The target is a DUF6455 domain-containing protein from Marinobacterium, or possibly one domain of it.

Target sequence: MGIIRHIDDRLELMGLMLEATGADLARLSGQTLETEFRSAAYRCLGCRREAECERWLSQEHHEDPAPDFCPNSELMNRTRMT

Starting binder sequence: KKKKKKIIKKLIKEIKKAFKKAKKFSSYGYKSIKDDLSNLSAKEIKNVLLRFIILVEIVTGPDGSKSLWSIFPEFIKLQ

Predicted starting complex, target first:
Amino acid sequence: MGIIRHIDDRLELMGLMLEATGADLARLSGQTLETEFRSAAYRCLGCRREAECERWLSQEHHEDPAPDFCPNSELMNRTRMT
Amino acid sequence: KKKKKKIIKKLIKEIKKAFKKAKKFSSYGYKSIKDDLSNLSAKEIKNVLLRFIILVEIVTGPDGSKSLWSIFPEFIKLQ
Repeated sequence: MGIIRHIDDRLELMGLMLEATGADLARLSGQTLETEFRSAAYRCLGCRREAECERWLSQEHHEDPAPDFCPNSELMNRTRMT
Repeated sequence: KKKKKKIIKKLIKEIKKAFKKAKKFSSYGYKSIKDDLSNLSAKEIKNVLLRFIILVEIVTGPDGSKSLWSIFPEFIKLQ
């Protein structure tokens, strides 16, 4: 199941980015939460900058702004607690 | 603590139900649920849910993931 592993690996990166940026999905309304998350997940699955993402995540981050290369940077920066 | 355990049990139940319907229940999916939940923080459990909702939806179609989406708002607020 190579594609299932690939999907899971990509979504794990998204979760780590949410954590590293301090994004809090609970700040989304219940009605838009499903739509926003589904879109974010599929944007991450189509992302071609996995190496940049892994490199950024290998550095130390304490709720830093989401990097510009990330297709979900707008969502993350909008939901950050800072 | 009691609220967290209740939500986690509900999550496990719905994930198992969704994968059972898929007939393609992968050992990875079941193993990830078991291994990831045994010692996870609330934040880590949220990340597991986020991964599995999308994975189940891709494998089973939107009907298979519907019950997971219904508990998603309650679970995402878990702290």

All structures and outcomes described here were computed, so every statement about binding is a prediction rather than a measurement.

## Trial 1: Positions 57 and 58

E57I+I58F ranked far worse than the baseline, the best design so far and at this point the starting binder. In the binder's third helix, E57 had formed a salt bridge with target R38, while I58 lay against target I7 and Y42. The variant could not be placed reliably on the target. Isoleucine cannot pair with arginine, and phenylalanine may have been too bulky, but the two effects could not be separated.

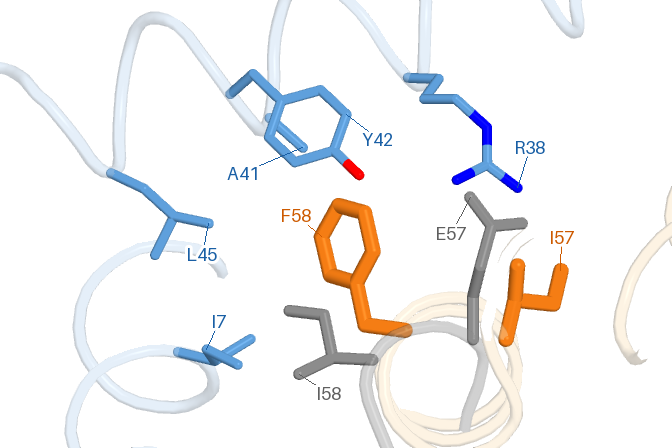
E57I+I58F near target I7, R38 and Y42, with old side chains gray, new ones orange and target residues blue. The close-ups each come from a single predicted structure, whose polar contacts are dashed; the text goes by what most predictions agree on, which may be fewer bonds.

## Trial 2: Positions 50 and 57

L50E+E57D also ranked far worse, leaving the binding mode uncertain. Binder L50, in the third helix, had rested on target F37, and glutamate probably suited that nonpolar surface poorly. E57D was chemically milder, shortening the partner of target R38 while keeping its charge.

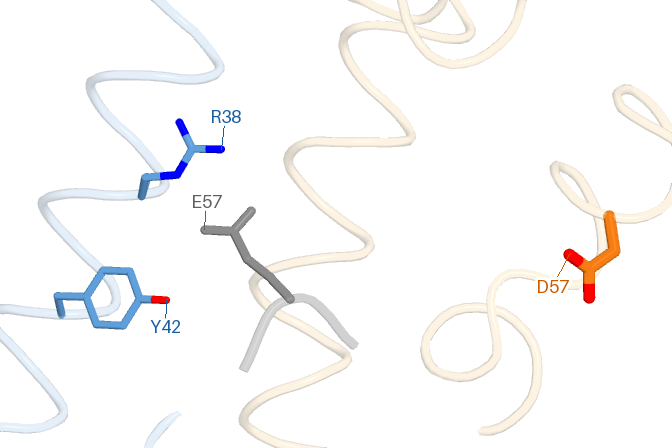
E57D, overlaid on the earlier pose, beside target R38 and Y42.

## Trial 3: Position 73

P73K ranked about level with the baseline and was not kept. The proline, in the binder's fourth helix, had only grazed target L33, whereas the lysine formed a salt bridge with target E34. Elsewhere, binder K46 gained a salt bridge to target D24, but binder K43 lost its bridge to target E19 and some packing disappeared. Gains and losses may have cancelled.

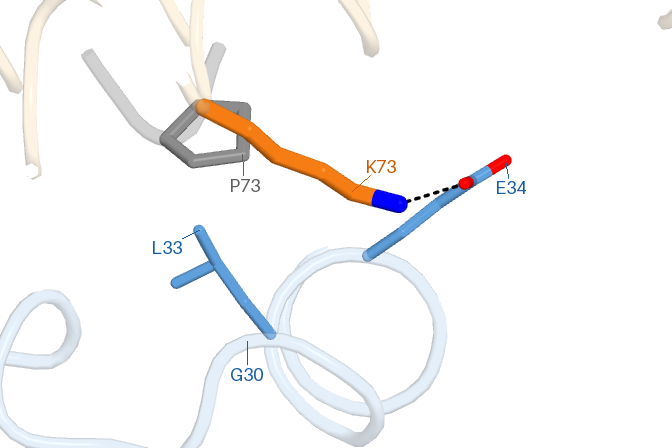
P73K near target G30, L33 and E34.

## Trial 4: Positions 28 and 57

With Y28S+E57R, the design ranked far worse and no dependable complex emerged. Binder Y28 had reached from a loop to hydrogen-bond with target D8, a distance serine was probably too short to span. Arginine at 57 put a positive charge where an acid had paired with target R38, making repulsion plausible.

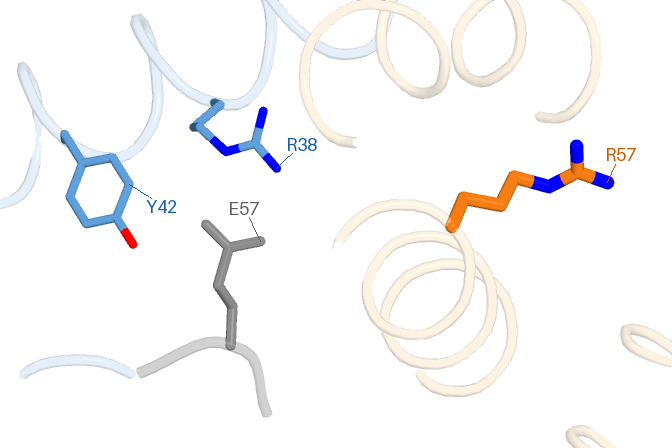
E57R, overlaid on the earlier pose, beside target R38 and Y42.

## Trial 5: Positions 28 and 50

Y28D+L50D ranked far worse. One aspartate replaced the binder's hydrogen-bonding partner for target D8 with a like charge, and the other replaced the leucine covering target F37. Either mismatch could explain why the binder's placement became unreliable.

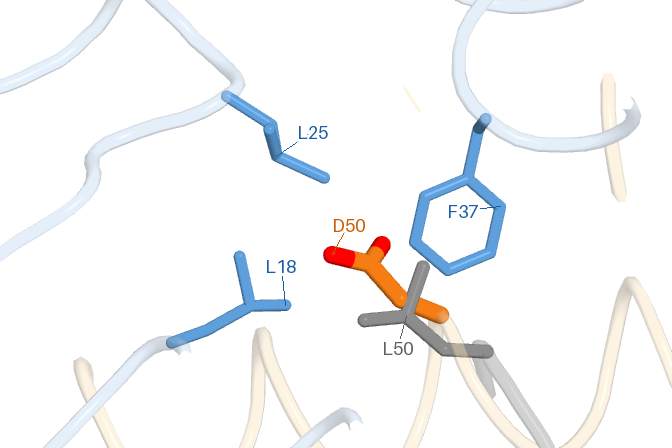
L50D near target L18, L25 and F37.

## Trial 6: Positions 69 and 76

The pair W69H+I76L ranked far worse, again without a trustworthy docking. In the binder's fourth helix, W69 had covered target E34, F37 and R38, and I76 had met target L25 and L33. Histidine offers a smaller, more polar ring, while leucine keeps the hydrophobic character but changes the branching. Losing the tryptophan seemed the larger disruption, although neither swap was tested alone.

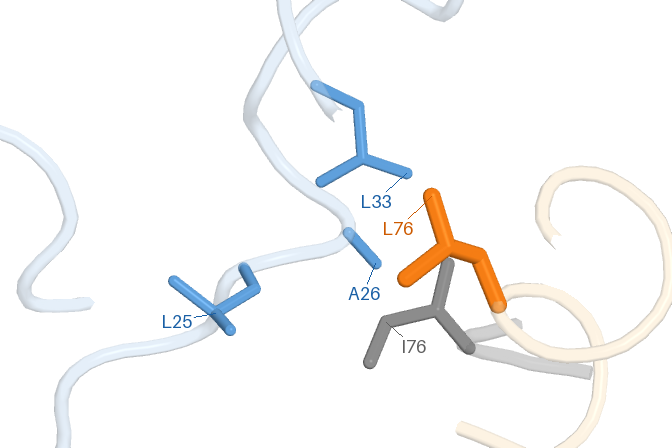
I76L, overlaid on the earlier pose, beside target L25, A26 and L33.

## Trial 7: Positions 43 and 54

K43Q+I54L ranked far better and became the baseline. Both swaps lay in the binder's third helix. K43 had formed a salt bridge with target E19, whereas Q43 hydrogen-bonded to the backbone of target A23. L54 touched the same target residues as isoleucine had, L11, F37 and A41. Binder N47 also gained contact with target L18, although binder W69 lost some packing and binder E44 came near the like-charged target E19.

Leucine favors helices more than isoleucine does and may have fitted this hydrophobic patch better, while the glutamine may have secured its edge. The gain could be credited only to the pair.

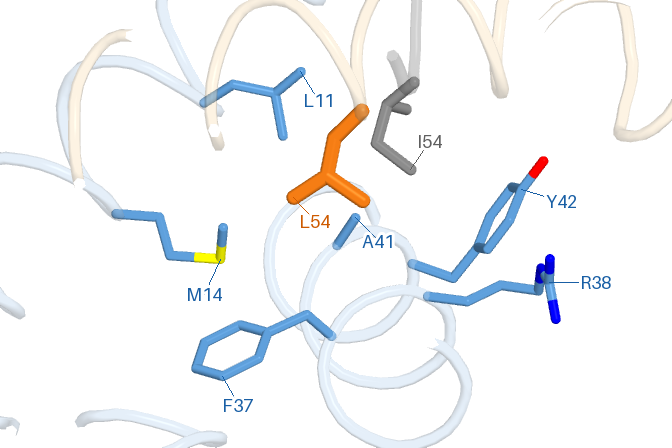
I54L among target L11, M14, F37 and A41.

## Trial 8: Positions 47, 57 and 76

N47Y+E57D+I76V ranked better, and all three swaps were carried forward. In the third helix, binder N47 had touched target L18 and hydrogen-bonded to target E19. The tyrosine spread across target L18, E19 and L25 and hydrogen-bonded to the A23 backbone, its ring and hydroxyl apparently suiting this mixed surface. Binder D57 kept the salt bridge to target R38, and binder V76 kept the isoleucine's contacts with target L25, A26 and L33.

The tyrosine made the most visible change, but its contribution was not isolated. That aspartate was tolerated at 57 pointed to L50E as the likelier problem in trial 2.

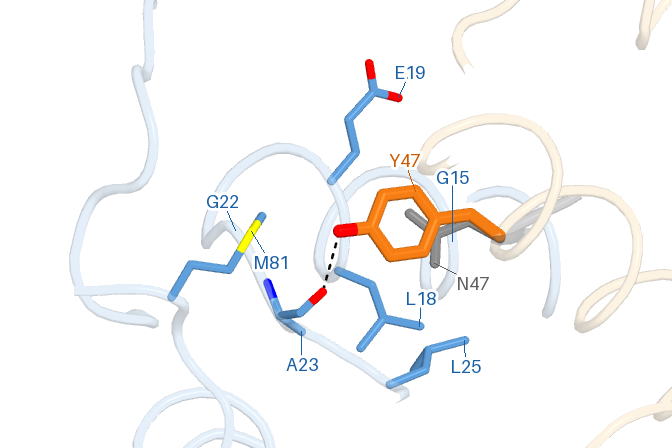
N47Y near target L18, E19, A23 and L25.

## Trial 9: Positions 44, 51 and 77

E44I+R51K+K77Y ranked far worse, with no credible arrangement of the two chains. In the third helix, binder E44 had sat near the like-charged target E19, while R51 bridged to target D8 and lay along L11 and E12. In the fourth, binder K77 had hydrogen-bonded to the backbone of target A26 and L28. Any relief from removing the acid may have been outweighed by losing arginine's broad, flat head or the backbone bonds of K77.

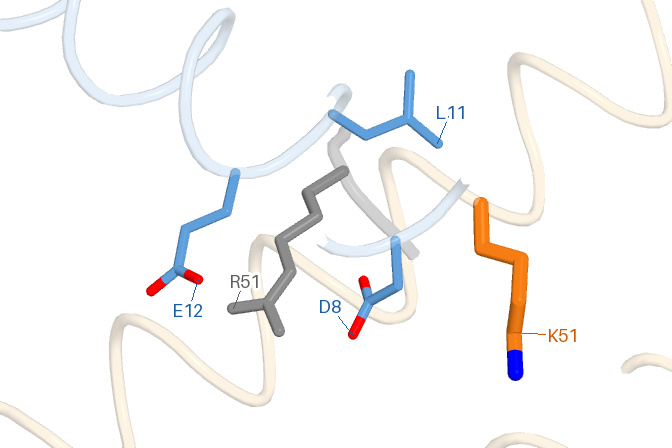
R51K, overlaid on the earlier pose, beside target D8, L11 and E12.

## Trial 10: Positions 51, 58 and 76

R51Q+I58T+V76Q likewise ranked far worse and could not be docked with confidence. It removed the binder's charged partner for target D8 and introduced polar groups at two largely nonpolar sites. Binder I58 had nestled among target I7, L11, Y42 and L45, and V76 against target L25, A26 and L33. Burying polar groups there was probably costly.

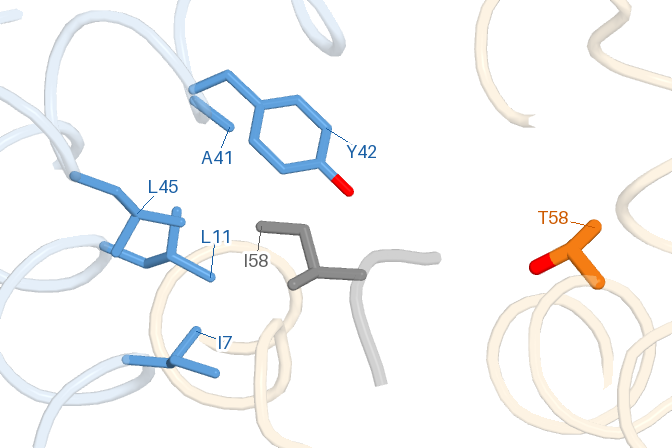
I58T, overlaid on the earlier pose, among target I7, L11, Y42 and L45.

## Trial 11: Position 25

F25L left the ranking essentially unchanged and was not retained. The phenylalanine, in a binder loop, had leaned on target I4, which the leucine only brushed. Binder Y28 gained contact with target R5, and a little packing was lost elsewhere. Close contact between position 25 and target I4 therefore seemed dispensable.

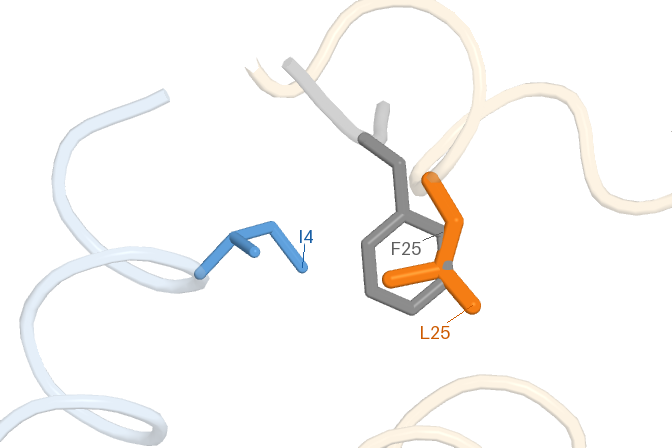
F25L beside target I4.

## Trial 12: Positions 55, 72 and 77

The design carrying L55G+F72W+K77E ranked far worse, and its position on the target was unresolved. Binder L55 had covered target I7, D8 and L11, so glycine probably left a gap while weakening the third helix. Tryptophan enlarged the binder's fourth-helix ring next to target L25, and glutamate could not donate the hydrogen bonds K77 had made to the target backbone. Any of these could have contributed.

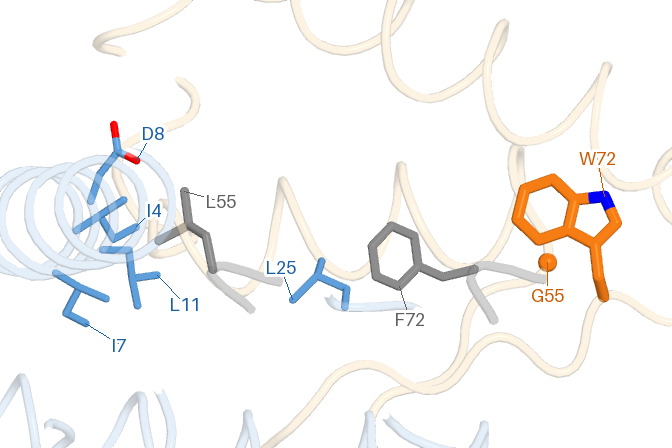
L55G and F72W, overlaid on the earlier pose, near target I7, D8, L11 and L25.

## Trial 13: Position 57

D57P alone ranked far worse and yielded no reliable complex. The aspartate had paired with target R38, despite lying near the like-charged target E34. Proline removed the charge and, lacking a backbone NH, probably distorted the binder's third helix. The result therefore did not measure the value of the salt bridge alone.

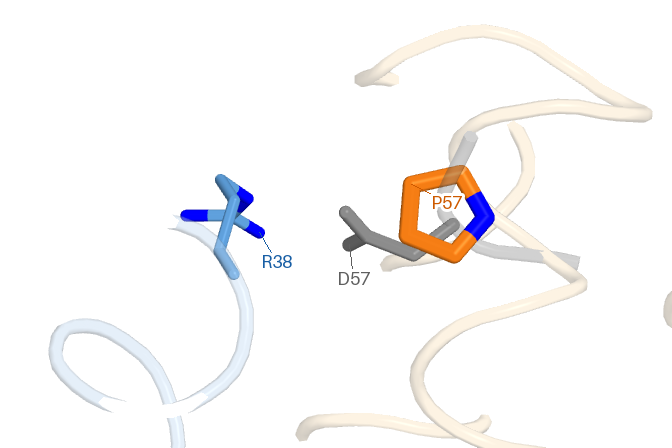
D57P, overlaid on the earlier pose, beside target R38.

## Trial 14: Positions 45 and 77

I45K+K77H ranked far worse, with the binding mode left in doubt. Binder I45, in the third helix, had made no consistent contact with the target, so a charge there may have disturbed the binder's own fold. Histidine, shorter than lysine and mostly neutral, may have failed to reach the backbone of target A26 and L28.

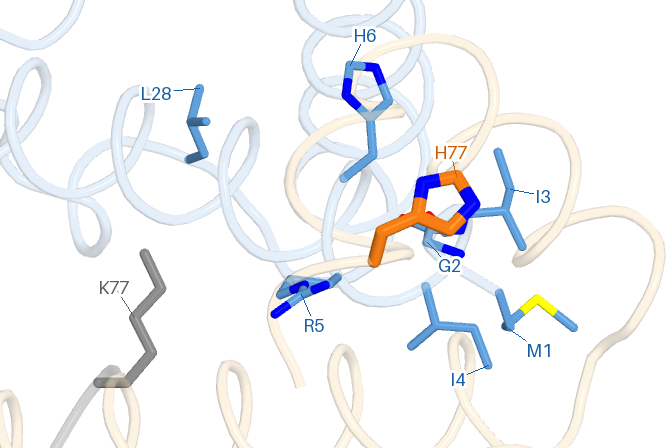
K77H, overlaid on the earlier pose, with target M1 to H6 and L28.

## Trial 15: Position 62

P62Q ranked better and entered the baseline. Both residues, at the start of the binder's fourth helix, lay against target R38, so the contacts did not explain the gain. Glutamine may have relaxed the local backbone or offered a more polar neighbor to the arginine.

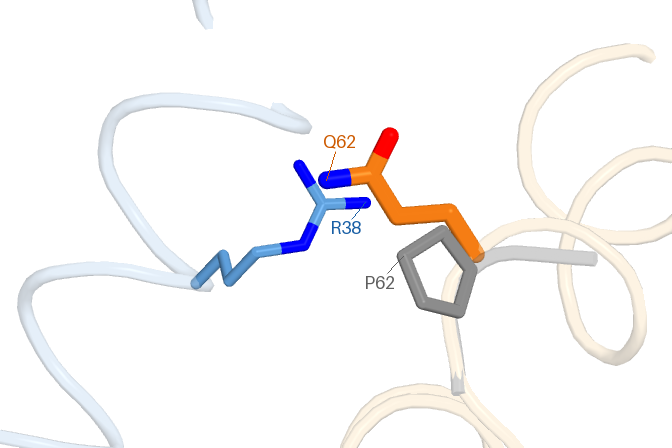
P62Q beside target R38.

## Trial 16: Positions 42, 48 and 77

A42V+V48K+K77H ranked far worse and had no well-defined placement. Neither A42 nor V48, both in the binder's third helix, had regularly touched the target, so added bulk or charge may have upset the binder's internal packing. K77H again removed the lysine that hydrogen-bonded to the backbone of target A26.

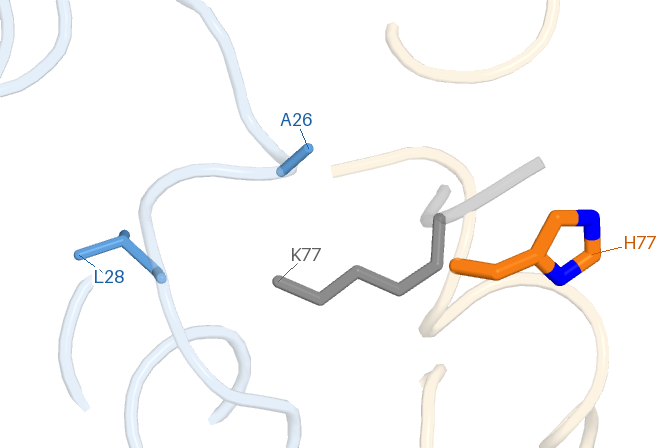
K77H, overlaid on the earlier pose, beside target A26 and L28.

## Trial 17: Position 73

Applied to the newer baseline, P73K ranked worse. The proline had rested against target G30. The lysine kept that contact and added a hydrogen bond to the G30 backbone and a salt bridge to target E34, but binder K77 lost its bond to the target A26 backbone. As in trial 3, the new bridge came with losses elsewhere, which here may have outweighed it.

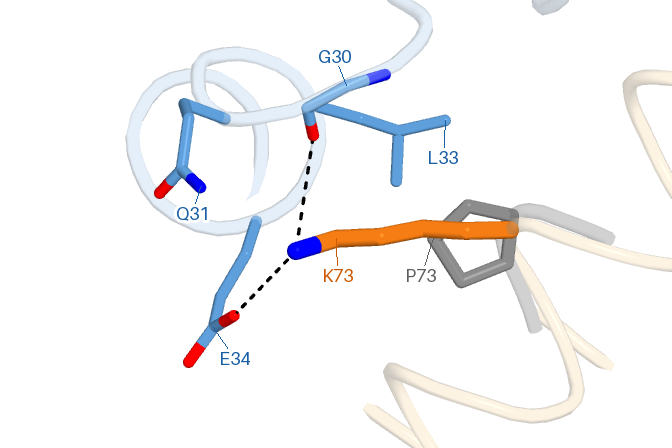
P73K near target G30, Q31, L33 and E34.

## Trial 18: Position 24

K24F ranked far worse. The lysine, in a binder loop, had scarcely reached target I4, whereas the phenylalanine settled against it. Binder K77 again lost its hydrogen bond to the target A26 backbone, perhaps reflecting a shift of the binder. These changes did not readily explain so large a drop.

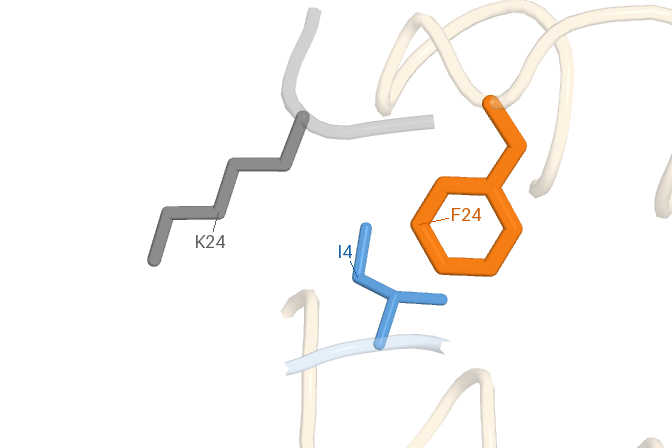
K24F beside target I4, with the old binder overlaid on the new pose.

## Trial 19: Positions 35 and 77

D35K+K77H ranked far worse, and no convincing complex formed. Binder D35, in the second helix, had no persistent target contact, so reversing its charge presumably acted indirectly, if at all. Every variant containing K77H had lost its defined placement, which suggested that the lysine's bond to target A26 mattered, although K77 was never changed alone.

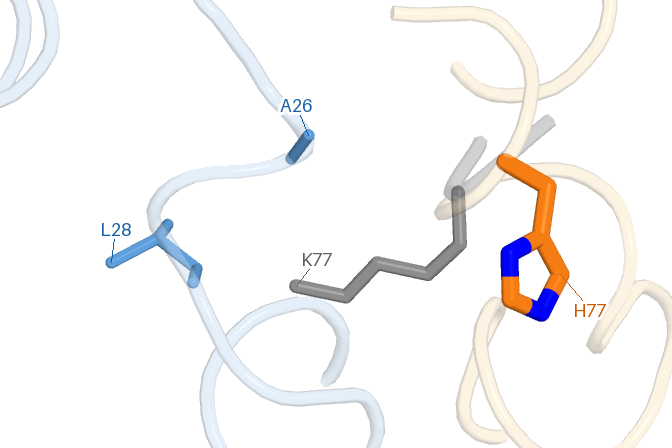
K77H, overlaid on the earlier pose, next to target A26 and L28.

## The resulting design

The best design came from trial 15 and carried K43Q+N47Y+I54L+E57D+P62Q+I76V. It ranked far better than the starting binder, and its interface was predicted with confidence.

Final binder sequence: KKKKKKIIKKLIKEIKKAFKKAKKFSSYGYKSIKDDLSNLSAQEIKYVLLRFILLVDIVTGQDGSKSLWSIFPEFVKLQ

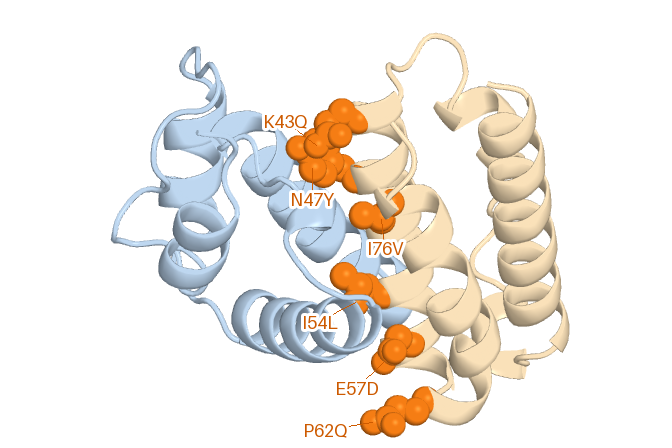
The final complex, with the target pale blue, the binder pale orange and side chains differing from the start shown as orange spheres.

The predictions favored a hydrophobic center supplied by the binder's third helix, with L50, L54, L55 and I58 covering target I7, L11, F37, A41, Y42 and L45. From the fourth helix, binder W69, F72 and V76 extended this cover over target L25 and L33.

Around that center, the favored binder residues were Y28 and R51 facing target D8, an acid at 57 and a glutamine at 62 beside target R38, and side chains able to hydrogen-bond to the target backbone: Q43 and Y47 at A23, and K77 at A26. Most of these preferences were inferred from combined swaps.

The predictions argued against polar or charged residues in the hydrophobic center, proline or glycine within the third helix, and an aromatic residue at binder position 24. They also suggested caution in replacing K77 or adding positive charge at positions facing away from the target. An extra contact, such as a salt bridge to target E34, brought no predicted benefit when existing contacts were lost with it.